A phenylalanine on a helix of the target, a DUF4404 family protein from Chloroflexota, offered a hydrophobic foothold in a largely helical site rich in acidic residues. The binder was a nanobody, numbered sequentially along its chain. All structures were computed, and changes in binding came from a model's assessment of each predicted interface rather than from measurement.

Target sequence: MADYKTLLQQLEGDLSKLAAASLDEDSRELVEGMREDIQDVLSSEAVPGFFSQRLSFFAMEFEADHPQLTALANQVINALSNMGI

Starting nanobody: QVQLVESGGGSVQPGESLRLSCQASGRVRLIYAMAWYRQAPGKQRELVARIISDGTIYYGDSAWGRFTISRDNTRNTVYLQMTSLNVEDTAVYYCNGILLGRTIRSPPEEYWGRGTQVTVSS

This is the structural model for those sequences.
């Protein structure tokens, strides 16, 4: 089973690359907010309530343009679900 | 900022149908949920139906079996199909939108339309 921390680290890295690209303001806000949430989870080693729902919303918003991000986000969601989160 | 505009209200007789529409504009990519509420004179505003960004639907007690929420392909417009209307359905129907906060620690933002009147009378 994939470790959720490793998957989150990969996702944060991909978001960092996306944040360096040219994004519209709404997309940048979504990306930067999700990066902060991921960084908080990684540093605290605690997953706050509704984190999976926010990640699912994010995955849907980027599905068309960034399917690799969506796939990775869904892998995180699955890993958290297997932990009962 | 999001603006919500309702349409489709009007006067009908008991047993008839109406379809309400709500169109969102502005920062629509941040919309997490859209809903219909209603408020009859002298009563509290109550949930009629809600649709979440993932397509999950919740119905309030008043909608049970008679009302259907749906949305268009762009997800910026939601509809409320109302059937078998009765006098107790007379109310102002409001569109509601919930926008995600920037992070999980930020409170969501709530927006309301001005409402559309539905009147059911014989």
């Amino acid at each position: 089973m994939a470790d959720y921390k490793t998957l989150l680290q990969q996702l944060e890295g991909d978001l960092s690359k996306l944040a360096a690209a040219s994004l519209d303001e709404d997309s940048r806000e979504l990306v930067e907010g999700m990066r902060e949430d991921i960084q908080d989870v990684l540093s605290s080693e605690a997953v706050p309530g509704f984190f999976s729902q926010r990640l699912s919303f994010f995955a849907m918003e980027f599905e068309a343009d960034h399917p690799q991000l969506t796939a990775l986000a869904n892998q995180v969601i699955n890993a958290l679900s297997n932990m009962g989160i | 900022q999001v603006q919500l505009v309702e349409s489709g209200g009007g006067s009908v007789q008991p047993g008839e149908s109406l379809r309400l529409s709500c169109q969102a504009s502005g920062r629509v990519r941040l919309i997490y949920a859209m809903a219909w509420y209603r408020q009859a004179p002298g009563k509290q505003r109550e949930l009629v139906a809600r649709i979440i960004s993932d397509g999950t639907i919740y119905y309030g007690d008043s909608a049970w079996g008679r009302f259907t929420i749906s949305r268009d392909n762009t997800r910026n417009t939601v509809y409320l199909q109302m059937t078998s209307l009765n006098v107790e359905d007379t109310a102002v129907y409001y569109c509601n939108g919930i926008l995600l906060g920037r992070t999980i620690r930020s409170p969501p933002e709530e927006y309301w339309g001005r409402g559309t009147q539905v009147t059911v009378s014989s």

In the starting model, binder Ser53 (CDR2) and Leu100 (CDR3) lay against that phenylalanine, Phe57. Arginines in CDR1, CDR3 and the framework paired with target carboxylates. Each candidate was made from and compared with the reference, the best design up to that point. All mutations were in the binder.

The CDR3 mutations p.Thr103Gln/p.Arg105Tyr ranked far lower. Thr103 had rested on target Gly33 and Glu36, and Arg105 had formed a salt bridge with target Asp40. Tyrosine cannot supply that charge, a plausible cost, although the candidate could not be placed reliably.

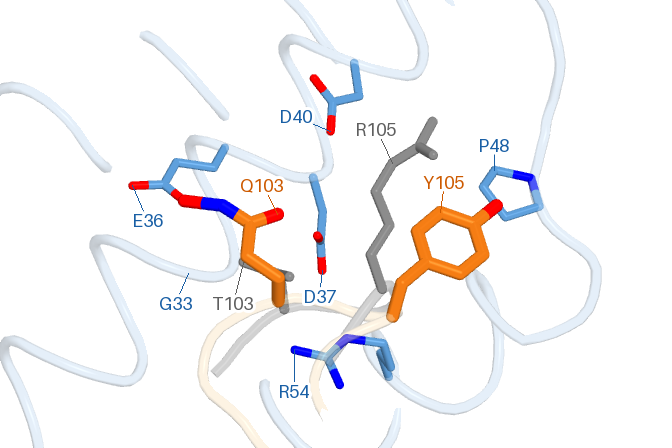
The p.Thr103Gln/p.Arg105Tyr mutations near target Gly33, Glu36 and Asp40, with old side chains gray, new ones orange and target residues blue. In every panel, a dashed line is a polar contact in that particular model; the discussion ignores those that don't recur across predictions.

With p.Arg27Lys/p.Ile104Tyr, predicted affinity was essentially unchanged. In CDR1, Lys27 kept the salt bridge to target Glu29 but lost the one to Asp26. Tyr104 retained the backbone hydrogen bond to target Asp37 and the packing on Asp37 and Pro48, while trading Phe50, Phe51 and Arg54 for Asp40. The starting design remained the reference.

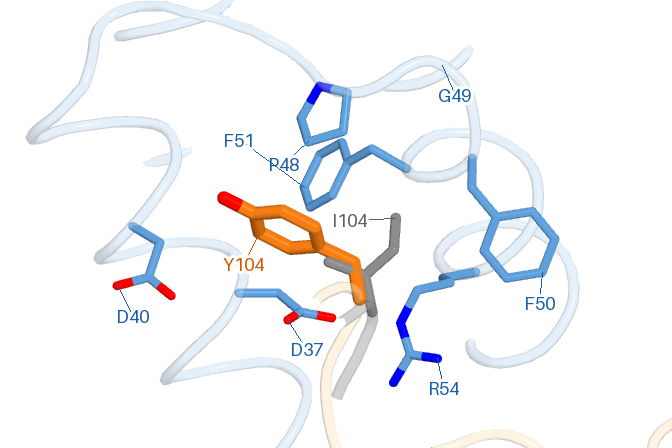
The p.Ile104Tyr mutation beside target Asp37, Asp40, Pro48 and Phe50.

For p.Tyr58Glu/p.Leu100Pro, the predicted effect was negative. Position 58 in CDR2 had no lasting contact in either form. Pro100 only grazed target Arg54 and Phe57, so losing leucine's hydrophobic contact with the ring may have contributed.

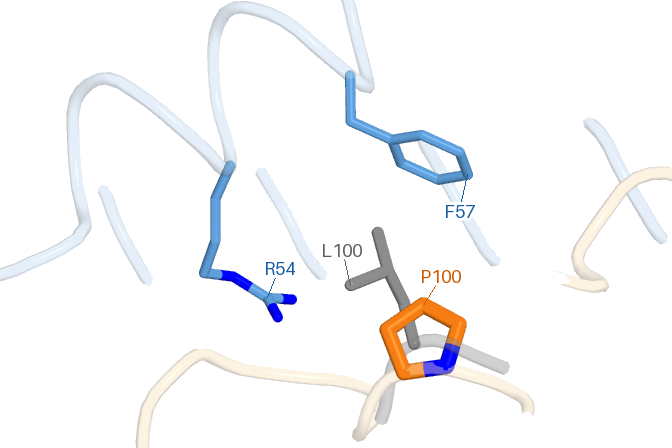
The p.Leu100Pro mutation beside target Arg54 and Phe57.

Candidate p.Thr103Ser/p.Ile104Arg lowered predicted affinity sharply and left the binding geometry uncertain. Ile104 had nestled against target Pro48, Phe50 and Phe51, next to Arg54, surroundings likely to disfavor a positive charge.

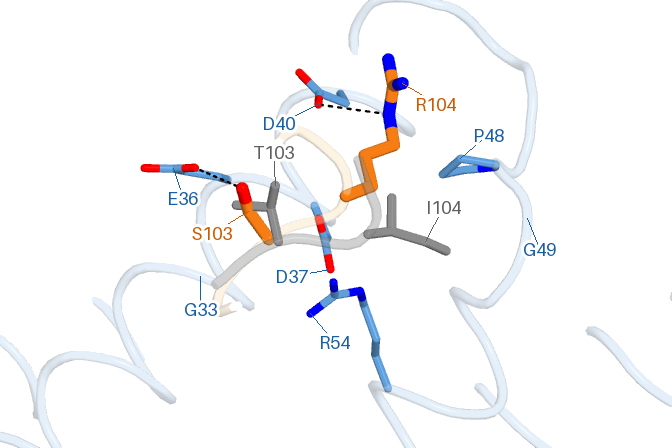
The p.Thr103Ser/p.Ile104Arg mutations near target Gly33, Glu36, Asp37 and Pro48.

The combination p.Ile31Ala/p.Ser53Tyr/p.Leu100Arg/p.Thr103Met ranked far lower. It altered three residues at or near target Phe57, replacing one hydrophobic partner with a charge. Without a dependable model of the complex, no single cause could be assigned.

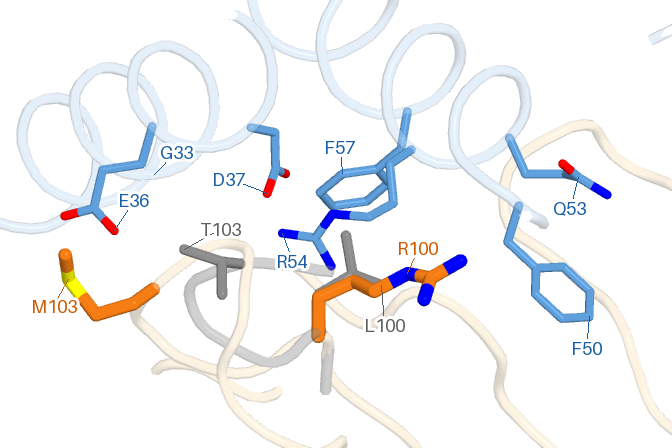
The p.Leu100Arg/p.Thr103Met mutations, laid onto the reference pose, near target Glu36, Arg54 and Phe57.

Predicted affinity decreased with p.Arg102Thr/p.Ile104Tyr, and no clear arrangement emerged. Arg102 had made a salt bridge to target Glu36 and a backbone hydrogen bond to Arg54. Since Tyr104 had been tolerated alongside Lys27, losing the arginine was the likelier cause.

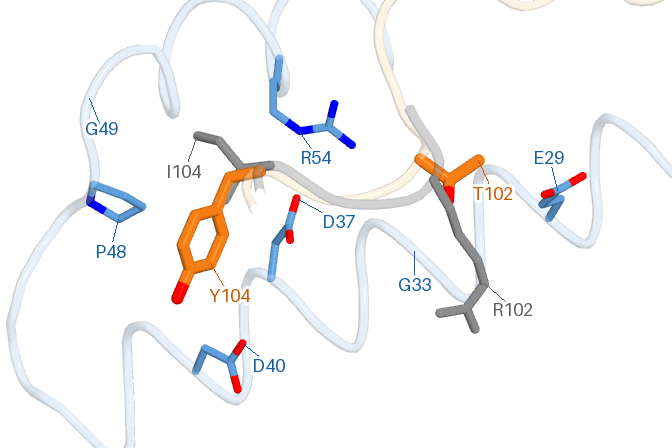
The p.Arg102Thr/p.Ile104Tyr mutations near target Glu29, Gly33, Asp37 and Pro48.

The pair p.Leu100Gly/p.Arg102Thr had a strongly negative predicted effect. It removed the side chains that engaged target Phe57 and Glu36, presumably depriving CDR3 of two anchors, and its placement was uncertain.

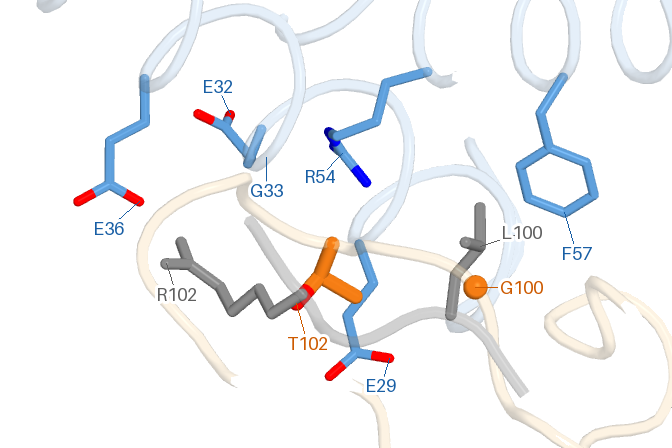
The p.Leu100Gly/p.Arg102Thr mutations near target Glu36, Arg54 and Phe57.

Candidate p.Ser53Gly/p.Gly101Phe ranked far lower and yielded no trustworthy complex. Ser53 had touched target Phe57, while Gly101 had hydrogen-bonded through its backbone to target Arg54. Glycine allows backbone angles that other residues resist, so phenylalanine may have distorted the loop.

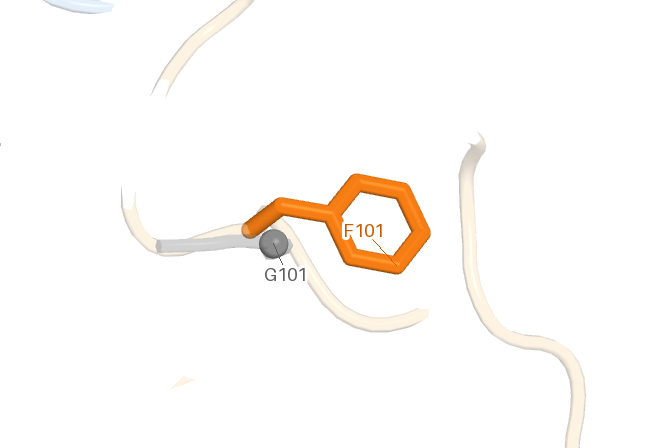
The p.Gly101Phe mutation, with no target residue close enough to be drawn.

In CDR1, p.Arg29Thr/p.Tyr32Arg decreased predicted affinity. Arg29 had formed salt bridges to target Asp24 and Glu61 and a hydrogen bond to Ser27, whereas Thr29 packed against and hydrogen-bonded to Asp26 alone. Position 32 merely brushed target Phe57 in both forms. The small threonine apparently offered too little in exchange.

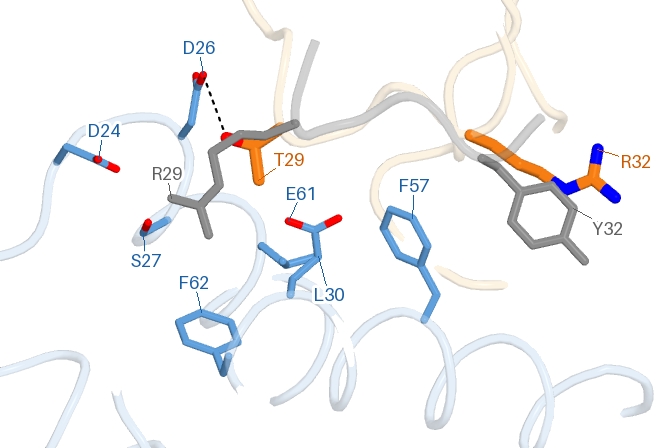
The p.Arg29Thr/p.Tyr32Arg mutations near target Asp24, Asp26, Phe57 and Glu61.

With p.Ile31Tyr/p.Ile104Arg, predicted affinity fell steeply and the nanobody's position was unresolved. Ile31 in CDR1 had only skimmed target Phe57. The result again suggested that arginine suited the hydrophobic patch at target Pro48 poorly, though the added bulk at position 31 could also have mattered.

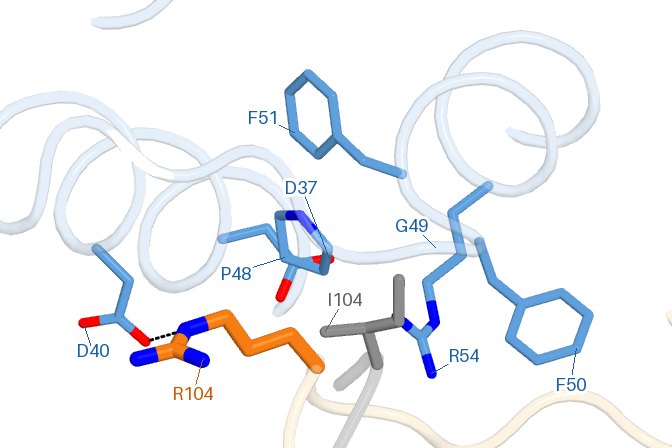
The p.Ile104Arg mutation near target Asp37, Pro48, Phe50 and Phe51.

The predicted effect of p.Leu30Phe/p.Leu100Tyr/p.Arg102Phe/p.Ile104Lys was strongly negative. Aromatic rings replaced the leucines touching target Leu30 and Phe57, the charge facing Glu36 disappeared, and position 104 gained a positive charge. No reliable structure was available to separate these effects.

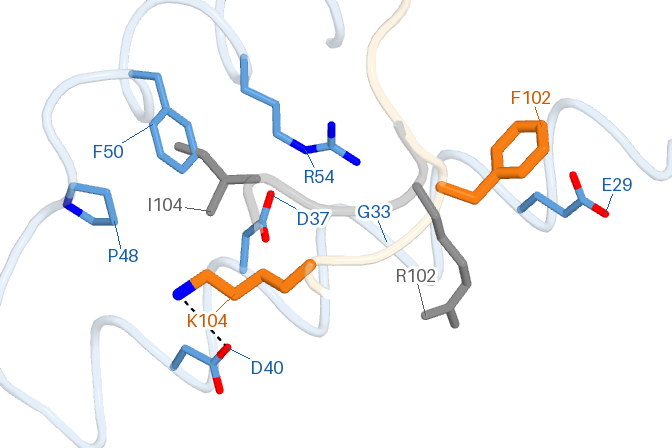
The p.Arg102Phe/p.Ile104Lys mutations near target Glu29, Asp37, Pro48 and Phe50.

Candidate p.Ile98Ala/p.Leu100Phe/p.Thr103Ser/p.Pro107Glu ranked lower. Phe100 packed on target Arg54 as well as Phe57, and binder Leu30 reached target Asp26, but Ser103 made only glancing contacts around Gly33 and Glu36. Threonine's methyl group may have helped fill that space. Positions 98 and 107 had no steady partner and could have affected loop shape.

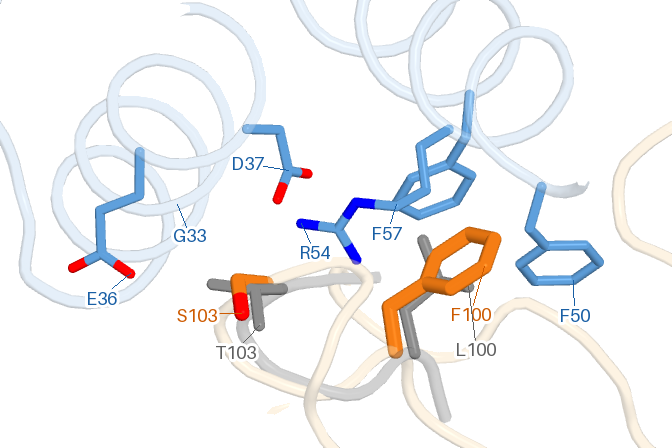
The p.Leu100Phe/p.Thr103Ser mutations near target Gly33, Glu36, Arg54 and Phe57.

The set p.Ile57Leu/p.Ile98Leu/p.Leu100Pro/p.Ser106Asp had a roughly neutral predicted effect and was not retained. Here Pro100 did pack on target Phe57, and binder Leu30 gained target Asp26, while the other three positions formed no persistent contacts. Proline thus seemed acceptable when contact with the ring survived.

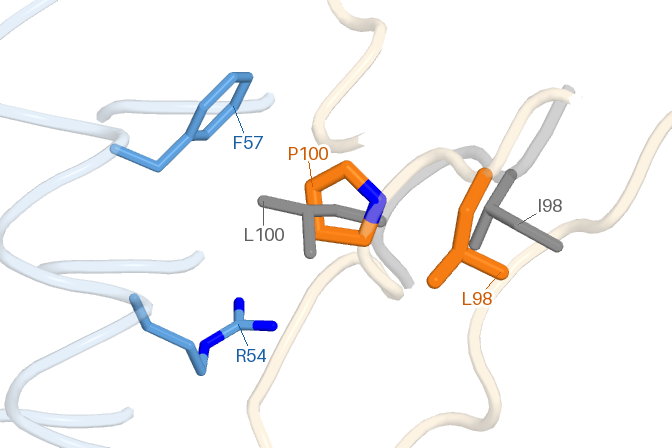
The p.Ile98Leu/p.Leu100Pro mutations near target Arg54 and Phe57.

Predicted affinity increased with p.Ser53Tyr/p.Ile104Met, which became the reference. Where serine had touched only target Phe57, Tyr53 covered Ser56, Phe57 and Met60 and hydrogen-bonded to Ser56, using both its ring and its polar character. Met104 kept the backbone bond to target Asp37 and packed on Asp37, Pro48 and Phe51, but lost Phe50 and Arg54. The broader CDR2 contact was a plausible source of the gain, although neither mutation was tested alone.

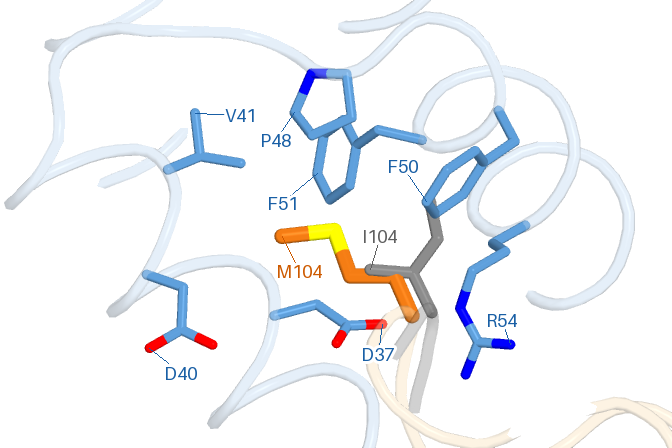
The p.Ile104Met mutation beside target Asp37, Pro48, Phe50 and Phe51.

Against this reference, p.Tyr53Asn/p.Met104Ile ranked lower. Ile104 recovered its original contacts, while Asn53 touched only target Phe57, giving up Ser56 and Met60. This was consistent with a benefit from the larger ring at position 53.

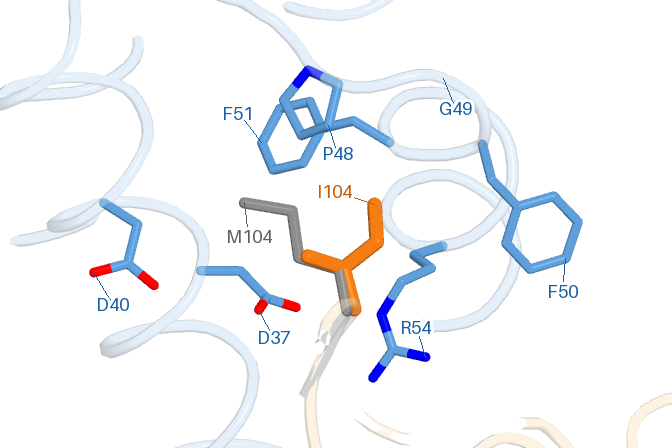
The p.Met104Ile mutation beside target Asp37, Pro48, Phe50 and Arg54.

For p.Arg29Tyr/p.Tyr32Phe/p.Tyr58Glu/p.Ile98Leu, the predicted effect was positive, and all four mutations were carried forward. Tyr29 exchanged arginine's polar links to target Ser27 and Glu61 for packing on Asp26, Glu29 and Leu30, a wider footprint than threonine had achieved. Phe32 settled against target Gln53, while Glu58 and Leu98 had no steady partners. Binder Arg27 lost both salt bridges and binder Leu30 left target Leu30, but Arg102 gained a salt bridge to target Glu29 and Met104 reached Val41. Together, the new contacts apparently outweighed the losses.

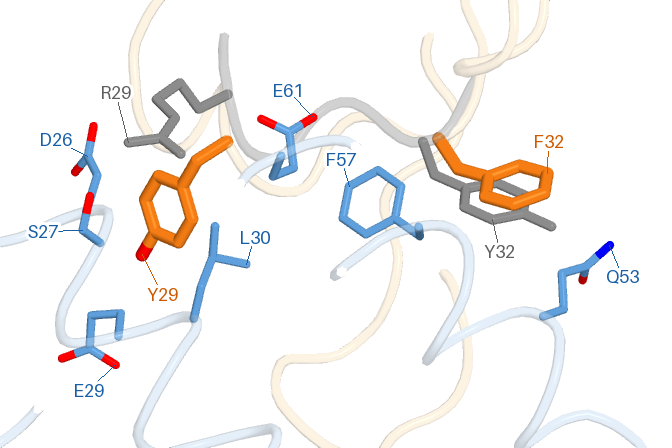
The p.Arg29Tyr/p.Tyr32Phe mutations near target Asp26, Glu29, Leu30 and Gln53.

Candidate p.Ile31Val/p.Gly101Ser ranked far lower than the updated reference. Ser101 preserved the backbone bond to target Arg54, and Val31 lost only a faint contact with Phe57. Packing shifted elsewhere: Leu100 moved from target Phe57 to Phe50, binder Leu30 took up Phe57, and Phe32 gained Phe50, while Tyr29 lost Asp26 and Met104 lost Phe50. Replacing glycine may have reshaped CDR3, but the contacts did not clearly explain so large a decline.

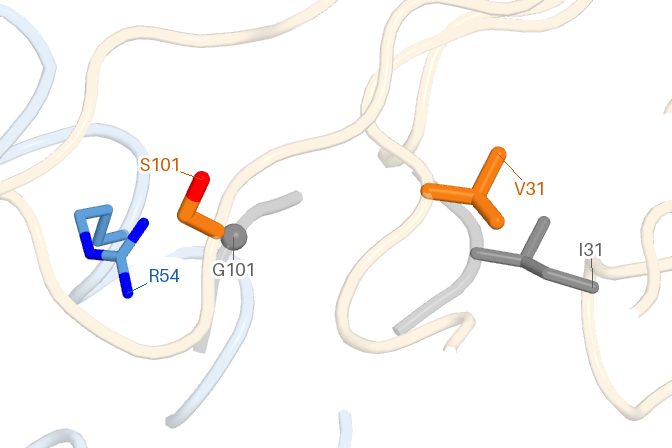
The p.Ile31Val/p.Gly101Ser mutations near target Arg54.

The best design was therefore p.Arg29Tyr/p.Tyr32Phe/p.Ser53Tyr/p.Tyr58Glu/p.Ile98Leu/p.Ile104Met. It ranked far higher than the starting nanobody, with moderate confidence in its predicted interface.

Final nanobody: QVQLVESGGGSVQPGESLRLSCQASGRVYLIFAMAWYRQAPGKQRELVARIIYDGTIEYGDSAWGRFTISRDNTRNTVYLQMTSLNVEDTAVYYCNGLLLGRTMRSPPEEYWGRGTQVTVSS

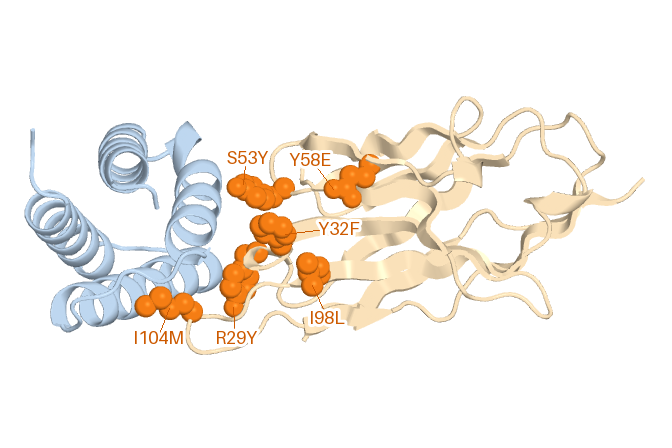
The final complex, with the target pale blue, the binder pale orange and side chains that differ from the start as orange spheres.

The predictions favored a binder that covered target Phe57 and its neighbors with tyrosine at position 53 and a hydrophobic residue such as leucine at 100, supported by aromatic residues at 29 and 32. In CDR3, they favored glycine at 101, threonine at 103 against target Gly33, and an uncharged, largely hydrophobic residue such as methionine at 104 beside target Pro48, with backbone bonds to target Arg54 and Asp37. Arginines at 102, 105 and framework position 75 matched target Glu29 and Glu36, Asp40, and Glu61, respectively, whereas the CDR1 salt bridges appeared replaceable. Although every mutation was assessed in combination, the predictions argued against a positive charge at 104, any side chain at 101, and removal of the CDR3 arginines.